Mutating a nanobody against a PTS IIA component

The target was the lactose/cellobiose-specific IIA component of a Bacillota PTS system.

Target sequence: MEGMEEISFKIIAAVGEAKSLIMSAIGLANEKRFAEAKEQLAEAKEKFVVAHNAHFEMIQKEASGEQVELGLLLVHAEDQLMTTSLLHDMAGKMVEMYEKMYELHDEKGA

Starting nanobody, numbered sequentially along its chain: QVQLQESGGGLVQPGGSLRLSCAASGGTFDSYYDSWVRQAPGEGREWVSSITLGMGLKFYADSVKGRFTIARDNVKNTLYLLMDSLKSDDTAVYYCAKDDPRIRRRFFAHWGQGTQVTVSS

The predicted pose of the binder on its target:
């Protein structure tokens, strides 16, 4: 039971790193740096693995039927994990959109 | 509302394989976690595997890592558990489960009826 705050902070830290990489990837795609953008998204994905691994002791307890106390910090950490996961998916689509946009532009202006 | 129905269980010898399926109606398998949980006779429930929203990251209990594979097919609205190298300790009722954000952010808000997997020599 101890370590609930520690688990939550580990999730928040890993998600924060992922968010930074995701936002950088969008910026890189806007500058036509698509390979770097995709690499940043892949690195962000590694941070989500870290966040979920920190989380799994609580998941096992809930699966077994034990009541897990949900403090506001843990709820916040989970919300950050979910919203940033969606951001990652959307950023991937944005990188693809930038790629297509510049392909079409280059075909017309080249 | 959300209804989950497992299938694909059965009797198999040690070392064998099974594919479990979970069909959803009234909802989809694109929640925070879509999961498999099992319960052996006389035991508590044990989380087996989960797949995440969006990126589809896959996670496994240590007891099944390397032998089981979770998959989600959003077109068929179906969650799968591919079980290889089955051992007698894998004998259990297997449930699929989904979260529901309306229920205090619990990971296992909706459960199927379960499908029996029996591994015996």

All structures and binding outcomes here were computed, with no measurements behind them.

The first mutant put arginine in place of the nanobody's Tyr33, a CDR1 residue that hydrogen-bonded to target His52 and His55 and touched Ile59. It was predicted to bind more tightly and became the current lead. Arginine traded those hydrogen bonds for a salt bridge with target Glu78, which suggested that pairing with this charge was worth more.

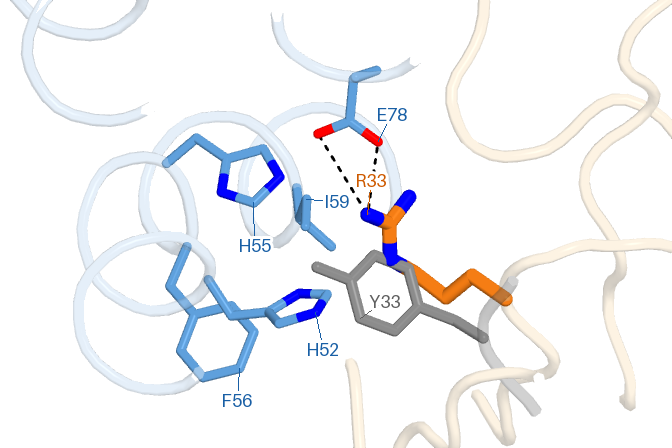
Arginine (orange) in place of Tyr33 (gray), with target His52, His55, Ile59 and Glu78 in blue. In every panel, a dashed line is a polar contact in that particular model; some don't hold up in repeat predictions, and the text doesn't count them.

Next came valine in place of Leu53, threonine in place of Asp99 and glycine in place of Phe108. On the target, Leu53 had a backbone hydrogen bond to Ser85, Asp99 grazed Met82, and Phe108 covered Ile59, Glu62 and Ala63. Predicted binding was far worse. No reliable placement emerged; losing the ring was a plausible cause, though not an isolated one.

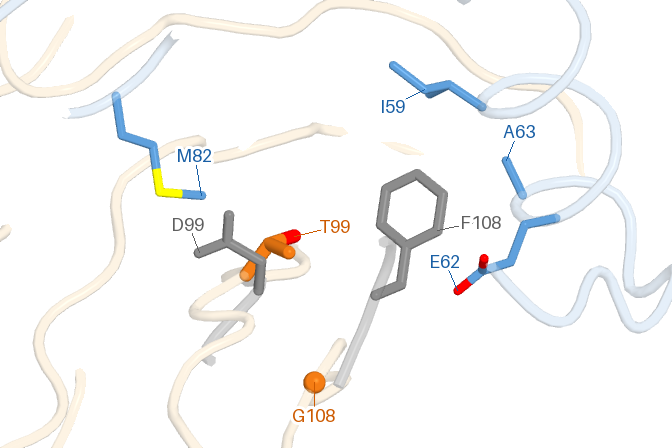
Glycine in place of Phe108 and threonine in place of Asp99, overlaid on the earlier pose near target Ile59, Glu62, Ala63 and Met82.

In CDR2, tyrosine went in place of Gly54, which only brushed target Ser85. The modelled interaction got stronger, and the mutation was kept. The ring lay against target Ser85 and Leu86, probably covering helix surface that glycine left bare.

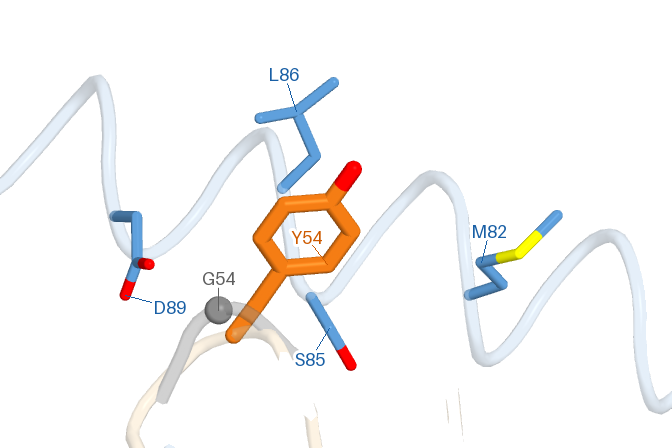
Tyrosine in place of Gly54, beside target Ser85 and Leu86.

In CDR3, tyrosine was tried in place of Arg105, whose backbone hydrogen-bonded to that of target Leu70. This was predicted to be tolerated, without gain, and the current lead stayed. The ring only skimmed target Val68 and Leu70, apparently adding little.

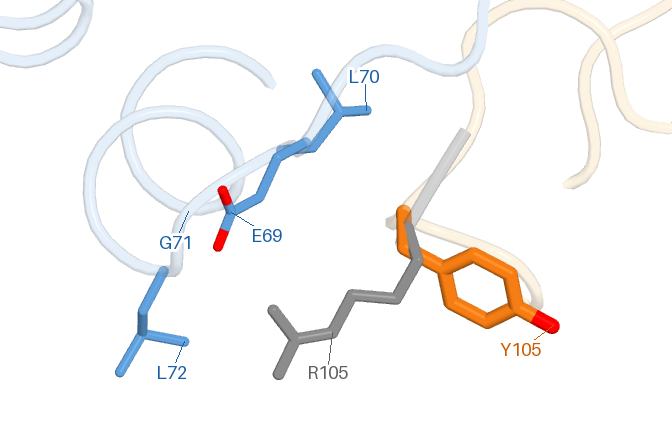
Tyrosine in place of Arg105, near target Leu70.

Lysine in place of the same Arg105 preserved the charge. Predicted binding was about the same, so arginine remained. Lysine also just grazed target Val68 and Leu70, suggesting that the lost backbone bond mattered little.

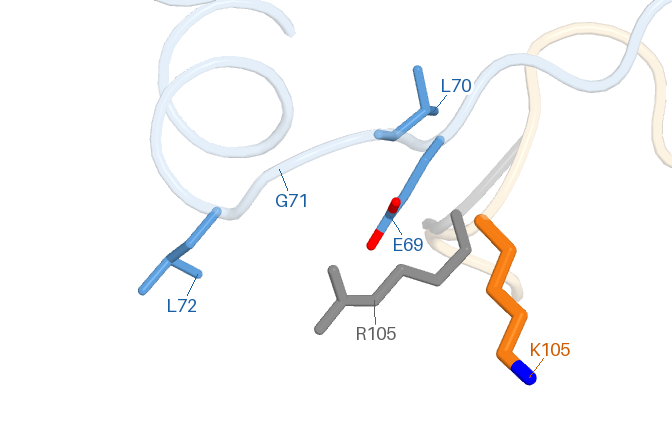
Lysine in place of Arg105, near target Glu69 and Leu70.

The next mutant had tyrosine in place of Arg33, threonine in place of Tyr54 and proline in place of Phe107. Arg33 had paired with target Glu78, Tyr54 had covered Ser85 and Leu86, and Phe107 had nestled among His55, Met58, Ile59, Glu62 and Leu70. It was predicted to bind far more weakly. The salt bridge and Leu86 contact vanished, and proline, lacking an amide hydrogen, lost the backbone bond to Glu62. Each loss may have contributed.

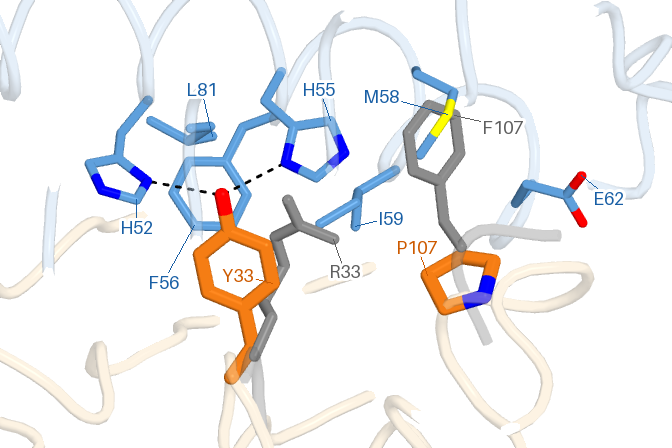
Proline in place of Phe107 and tyrosine in place of Arg33, with target His52, His55, Ile59 and Glu62.

Then came lysine in place of Arg106, tyrosine in place of Phe107 and asparagine in place of Phe108. Arg106 had lightly touched target Glu62 and Leu70, while both rings pressed against Ile59 and Glu62. The combination was predicted to impair binding. Tyr107 gained a hydrogen bond to target Glu78, but neither ring's replacement reached Ile59, probably a poor exchange.

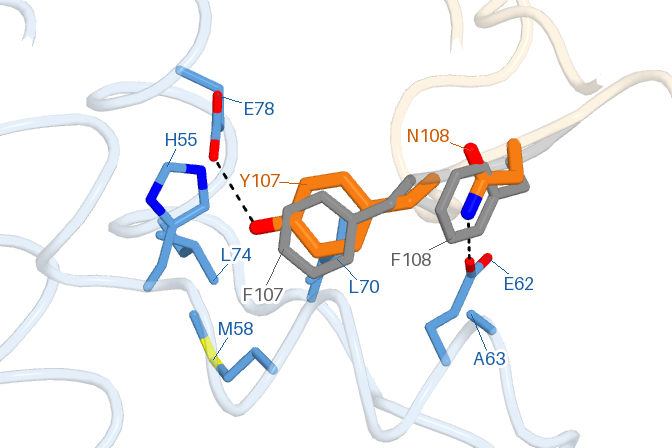
Tyrosine in place of Phe107 and asparagine in place of Phe108, with target His55, Glu62 and Glu78.

Leucine in place of Tyr54 changed the side chain covering target Ser85 and Leu86. The modelled interaction got weaker. Leucine touched both, but the nanobody's Met55 lost its backbone bond to target Asp89, so the ring may have helped position the loop.

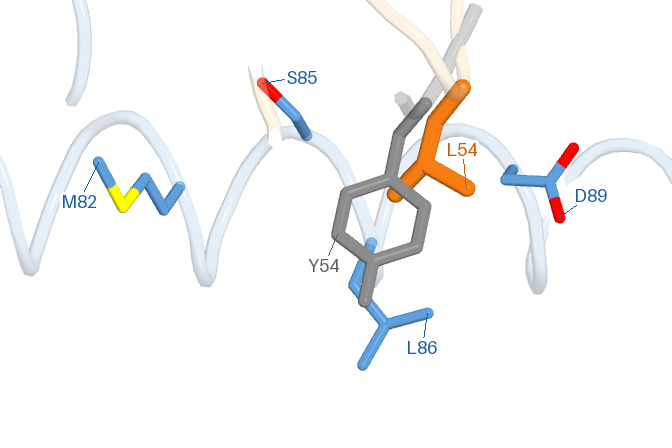
Leucine in place of Tyr54, with target Ser85, Leu86 and Asp89.

Serine went in place of Arg105, the backbone partner of target Leu70. Predicted binding hardly moved, and serine was not adopted. It made only glancing contact with target Val68 and Leu70, so arginine's length and charge both seemed dispensable.

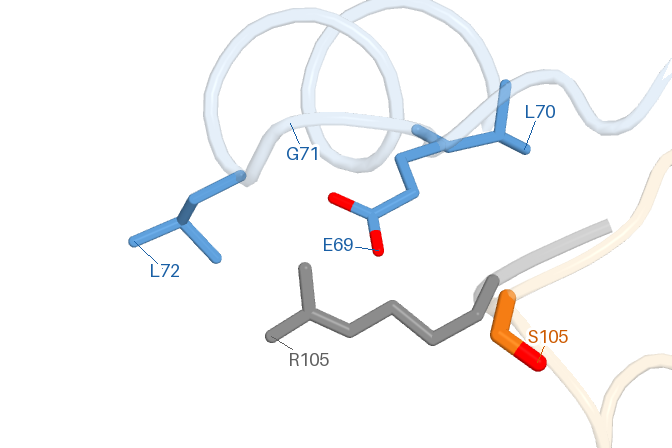
Serine in place of Arg105, near target Leu70 and Gly71.

Another mutant carried valine in place of both Met55 and Phe107, with asparagine in place of Phe108. Met55 had touched target Phe48, Ser85 and His88, and the rings had shared Ile59. It was predicted to bind worse. Val55 preserved methionine's contacts, whereas the other two held target Glu62 but lost Ile59, again pointing tentatively to missing hydrophobic contact.

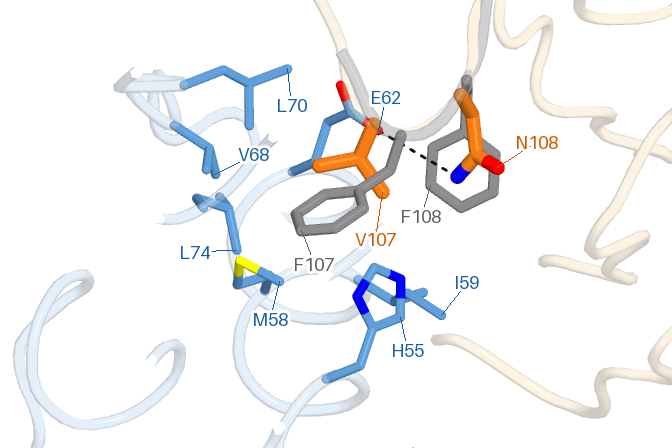
Valine in place of Phe107 and asparagine in place of Phe108, with target Ile59, Glu62 and Val68.

Serine in place of Phe59 altered a CDR2 residue resting against target His52. The mutation was predicted to be damaging. Serine hydrogen-bonded to His52 and touched target Phe56, but presumably buried less surface than the ring.

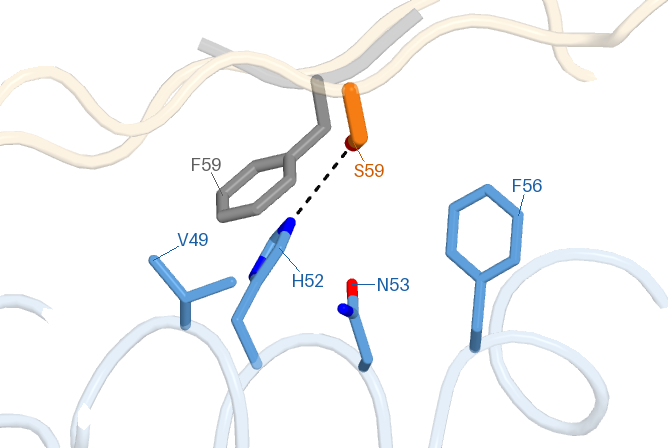
Serine in place of Phe59, with target His52 and Phe56.

Isoleucine in place of Ser50 came with serine in place of Arg104 and leucine in place of Arg105. Ser50 had no lasting partner, Arg104 touched target Val75 and formed a salt bridge with Asp79, and Arg105 bonded to the Leu70 backbone. Predicted to bind better, this mutant became the current lead. Ile50 reached target Ile59, Leu105 met Leu70 and Val75, and Ser104 made no stable contact. Together, the hydrophobic gains may have outweighed the lost salt bridge.

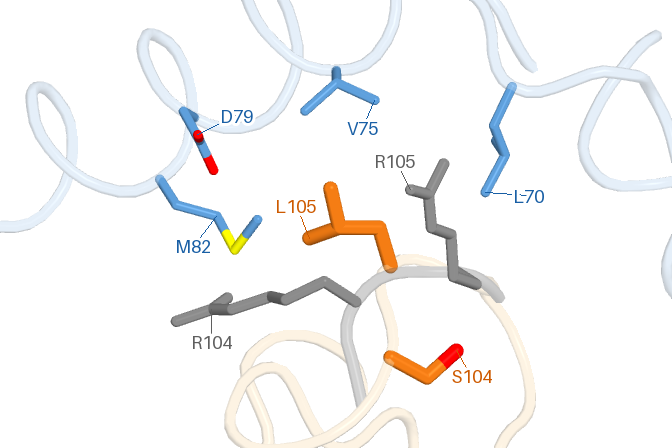
Leucine in place of Arg105 and serine in place of Arg104, with the old binder overlaid on the new pose near target Leu70, Val75 and Asp79.

Next were lysine in place of Leu53, aspartate in place of Arg102 and asparagine in place of Ile103, none of which steadily touched the target. The set was predicted to be advantageous and was carried forward. The new residues made no steady contact either. Nanobody Phe107 and Phe108 regained backbone bonds to target Glu62, but the contacts offered no direct explanation.

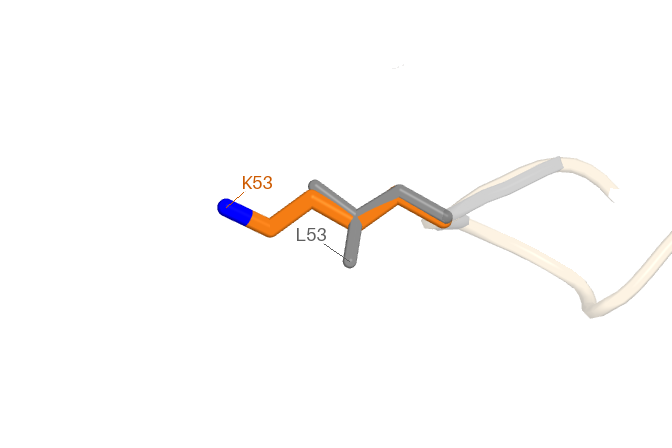
Lysine in place of Leu53, with no target residue close enough to draw.

Tryptophan went in place of Phe59, which by now touched target Val49, His52 and Phe56. This mutant was predicted to bind more weakly. Tryptophan kept those partners and hydrogen-bonded to target Asn53, but the nanobody's framework lost backbone bonds to target Gln60. Perhaps the larger ring shifted the fit.

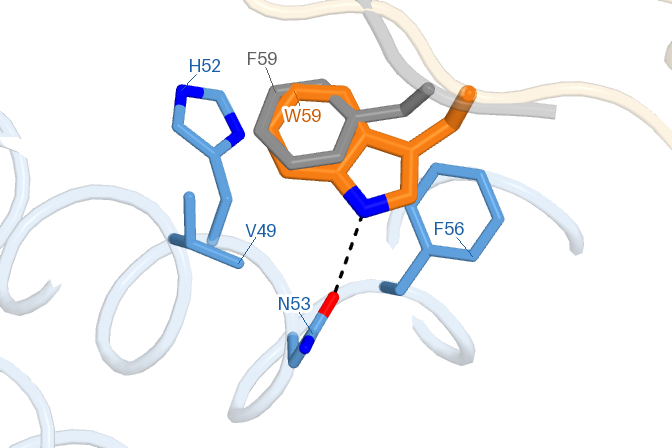
Tryptophan in place of Phe59, with target Val49, His52, Asn53 and Phe56.

Asparagine in place of Tyr32 was combined with valine in place of Tyr54 and arginine in place of Phe107. On the target, Tyr32 had hydrogen-bonded to His52 and Ser85, Tyr54 had covered Ser85, Leu86 and Asp89, and Phe107 had met His55, Met58, Ile59 and Glu62. The modelled interaction got much weaker. Arg107 formed salt bridges with target Glu62 and Glu78, yet these apparently could not offset contacts lost at all three positions.

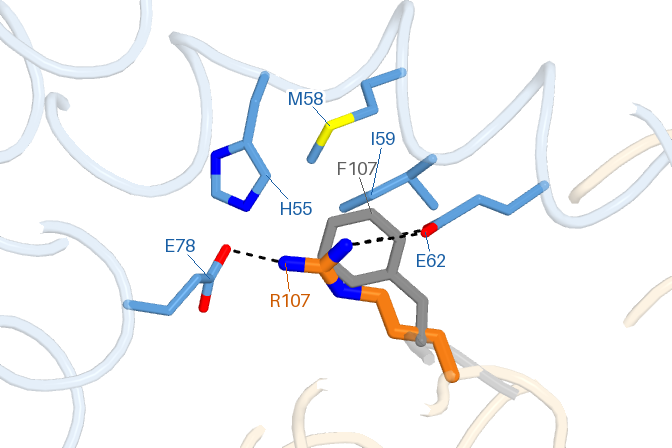
Arginine in place of Phe107, with target Ile59, Glu62 and Glu78.

Tyrosine in place of Arg33, serine in place of Ile50 and leucine in place of Lys53 restored three starting residues. Arg33 had paired with target Glu78, Ile50 had touched Ile59, and Lys53 had no steady partner. The mutant was predicted to bind far worse. Tyr33 recovered its bonds to target His52 and His55, but the salt bridge and isoleucine contact disappeared, which probably cost more.

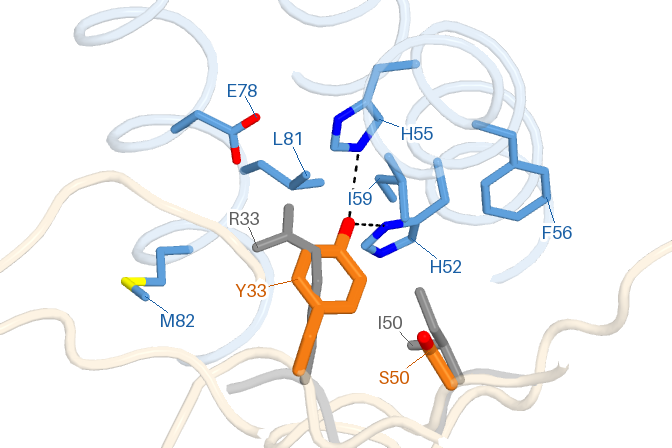
Tyrosine in place of Arg33 and serine in place of Ile50, with target His52, His55, Ile59 and Glu78.

Tyrosine was then put in place of Arg106, which lay against target Glu62 and Leu70 and hydrogen-bonded to the Val68 backbone. It was predicted to impair binding. The ring kept the first two partners but lost the hydrogen bond, a possible anchor on that target loop.

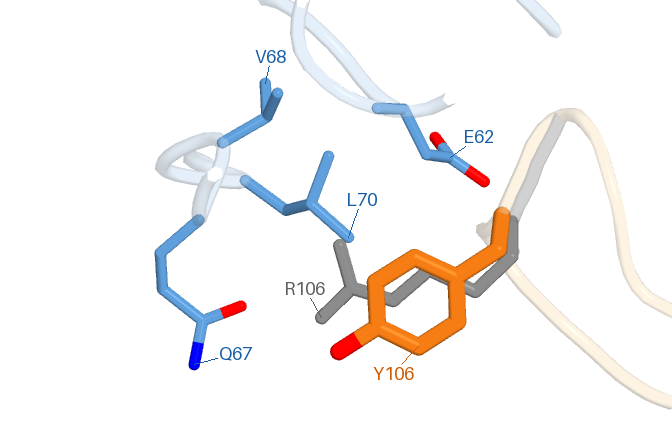
Tyrosine in place of Arg106, with target Glu62, Val68 and Leu70.

Leucine went in place of Tyr32, which bonded to target His52 and Ser85 and touched Met82. Predicted binding weakened. Only the Met82 contact survived, probably because leucine lacked tyrosine's reach and hydroxyl.

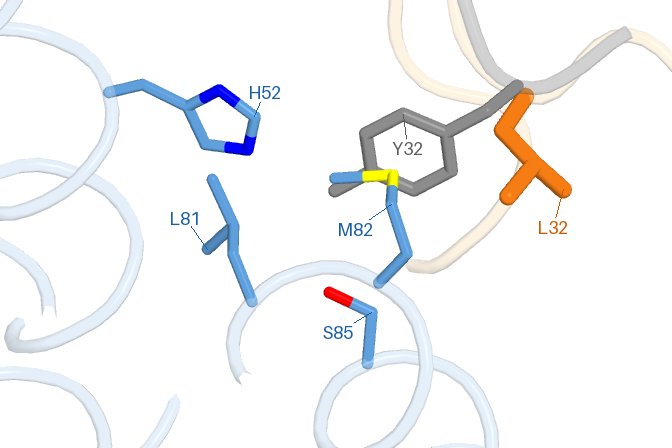
Leucine in place of Tyr32, with target His52, Met82 and Ser85.

Tyrosine was tried in place of Met55, which lay among target Lys45, Phe48, Ser85 and His88. The mutation was predicted to be severely damaging. Tyrosine hydrogen-bonded to target His88 and the Asp89 backbone but lost Ser85, while nanobody Leu57 left target Phe48. A bulky, rigid ring seemed to fit this space poorly.

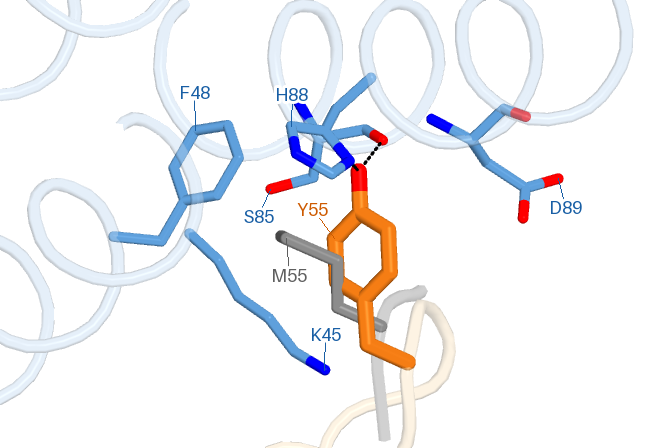
Tyrosine in place of Met55, with target Phe48, Ser85, His88 and Asp89.

The best design overall carried Arg33, Ile50, Lys53, Tyr54, Asp102, Asn103, Ser104 and Leu105. Its interface was modelled with confidence, and it was predicted to bind far more tightly than the starting nanobody.

Final sequence: QVQLQESGGGLVQPGGSLRLSCAASGGTFDSYRDSWVRQAPGEGREWVSIITKYMGLKFYADSVKGRFTIARDNVKNTLYLLMDSLKSDDTAVYYCAKDDPDNSLRFFAHWGQGTQVTVSS

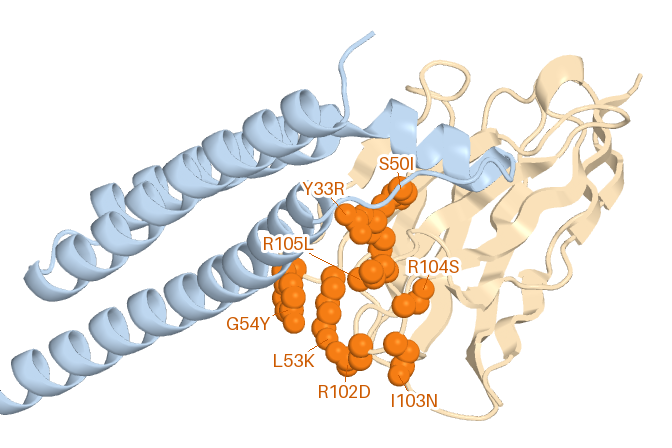
The final complex, with the target pale blue, the nanobody pale orange and side chains differing from the start as orange spheres.

What did this target want from a binder? The predictions favored aromatic side chains along its helices: nanobody Tyr32 bonding to target His52 and Ser85, Tyr54 over Ser85 and Leu86, Phe59 beside His52 and, judging from combined mutations, Phe107 and Phe108 around Ile59. They also favored flexible Met55 near target Phe48, Arg33 opposite Glu78 and Arg106 reaching the Val68 backbone. Hydrophobic residues at nanobody positions 50 and 105 looked useful, although they arrived together and 105 tolerated varied side chains.

The predictions argued against stripping out those rings, or adding bulk at nanobody positions 55 and 59. A new hydrogen bond or salt bridge often failed to improve modelled binding when it came at the expense of close hydrophobic contact.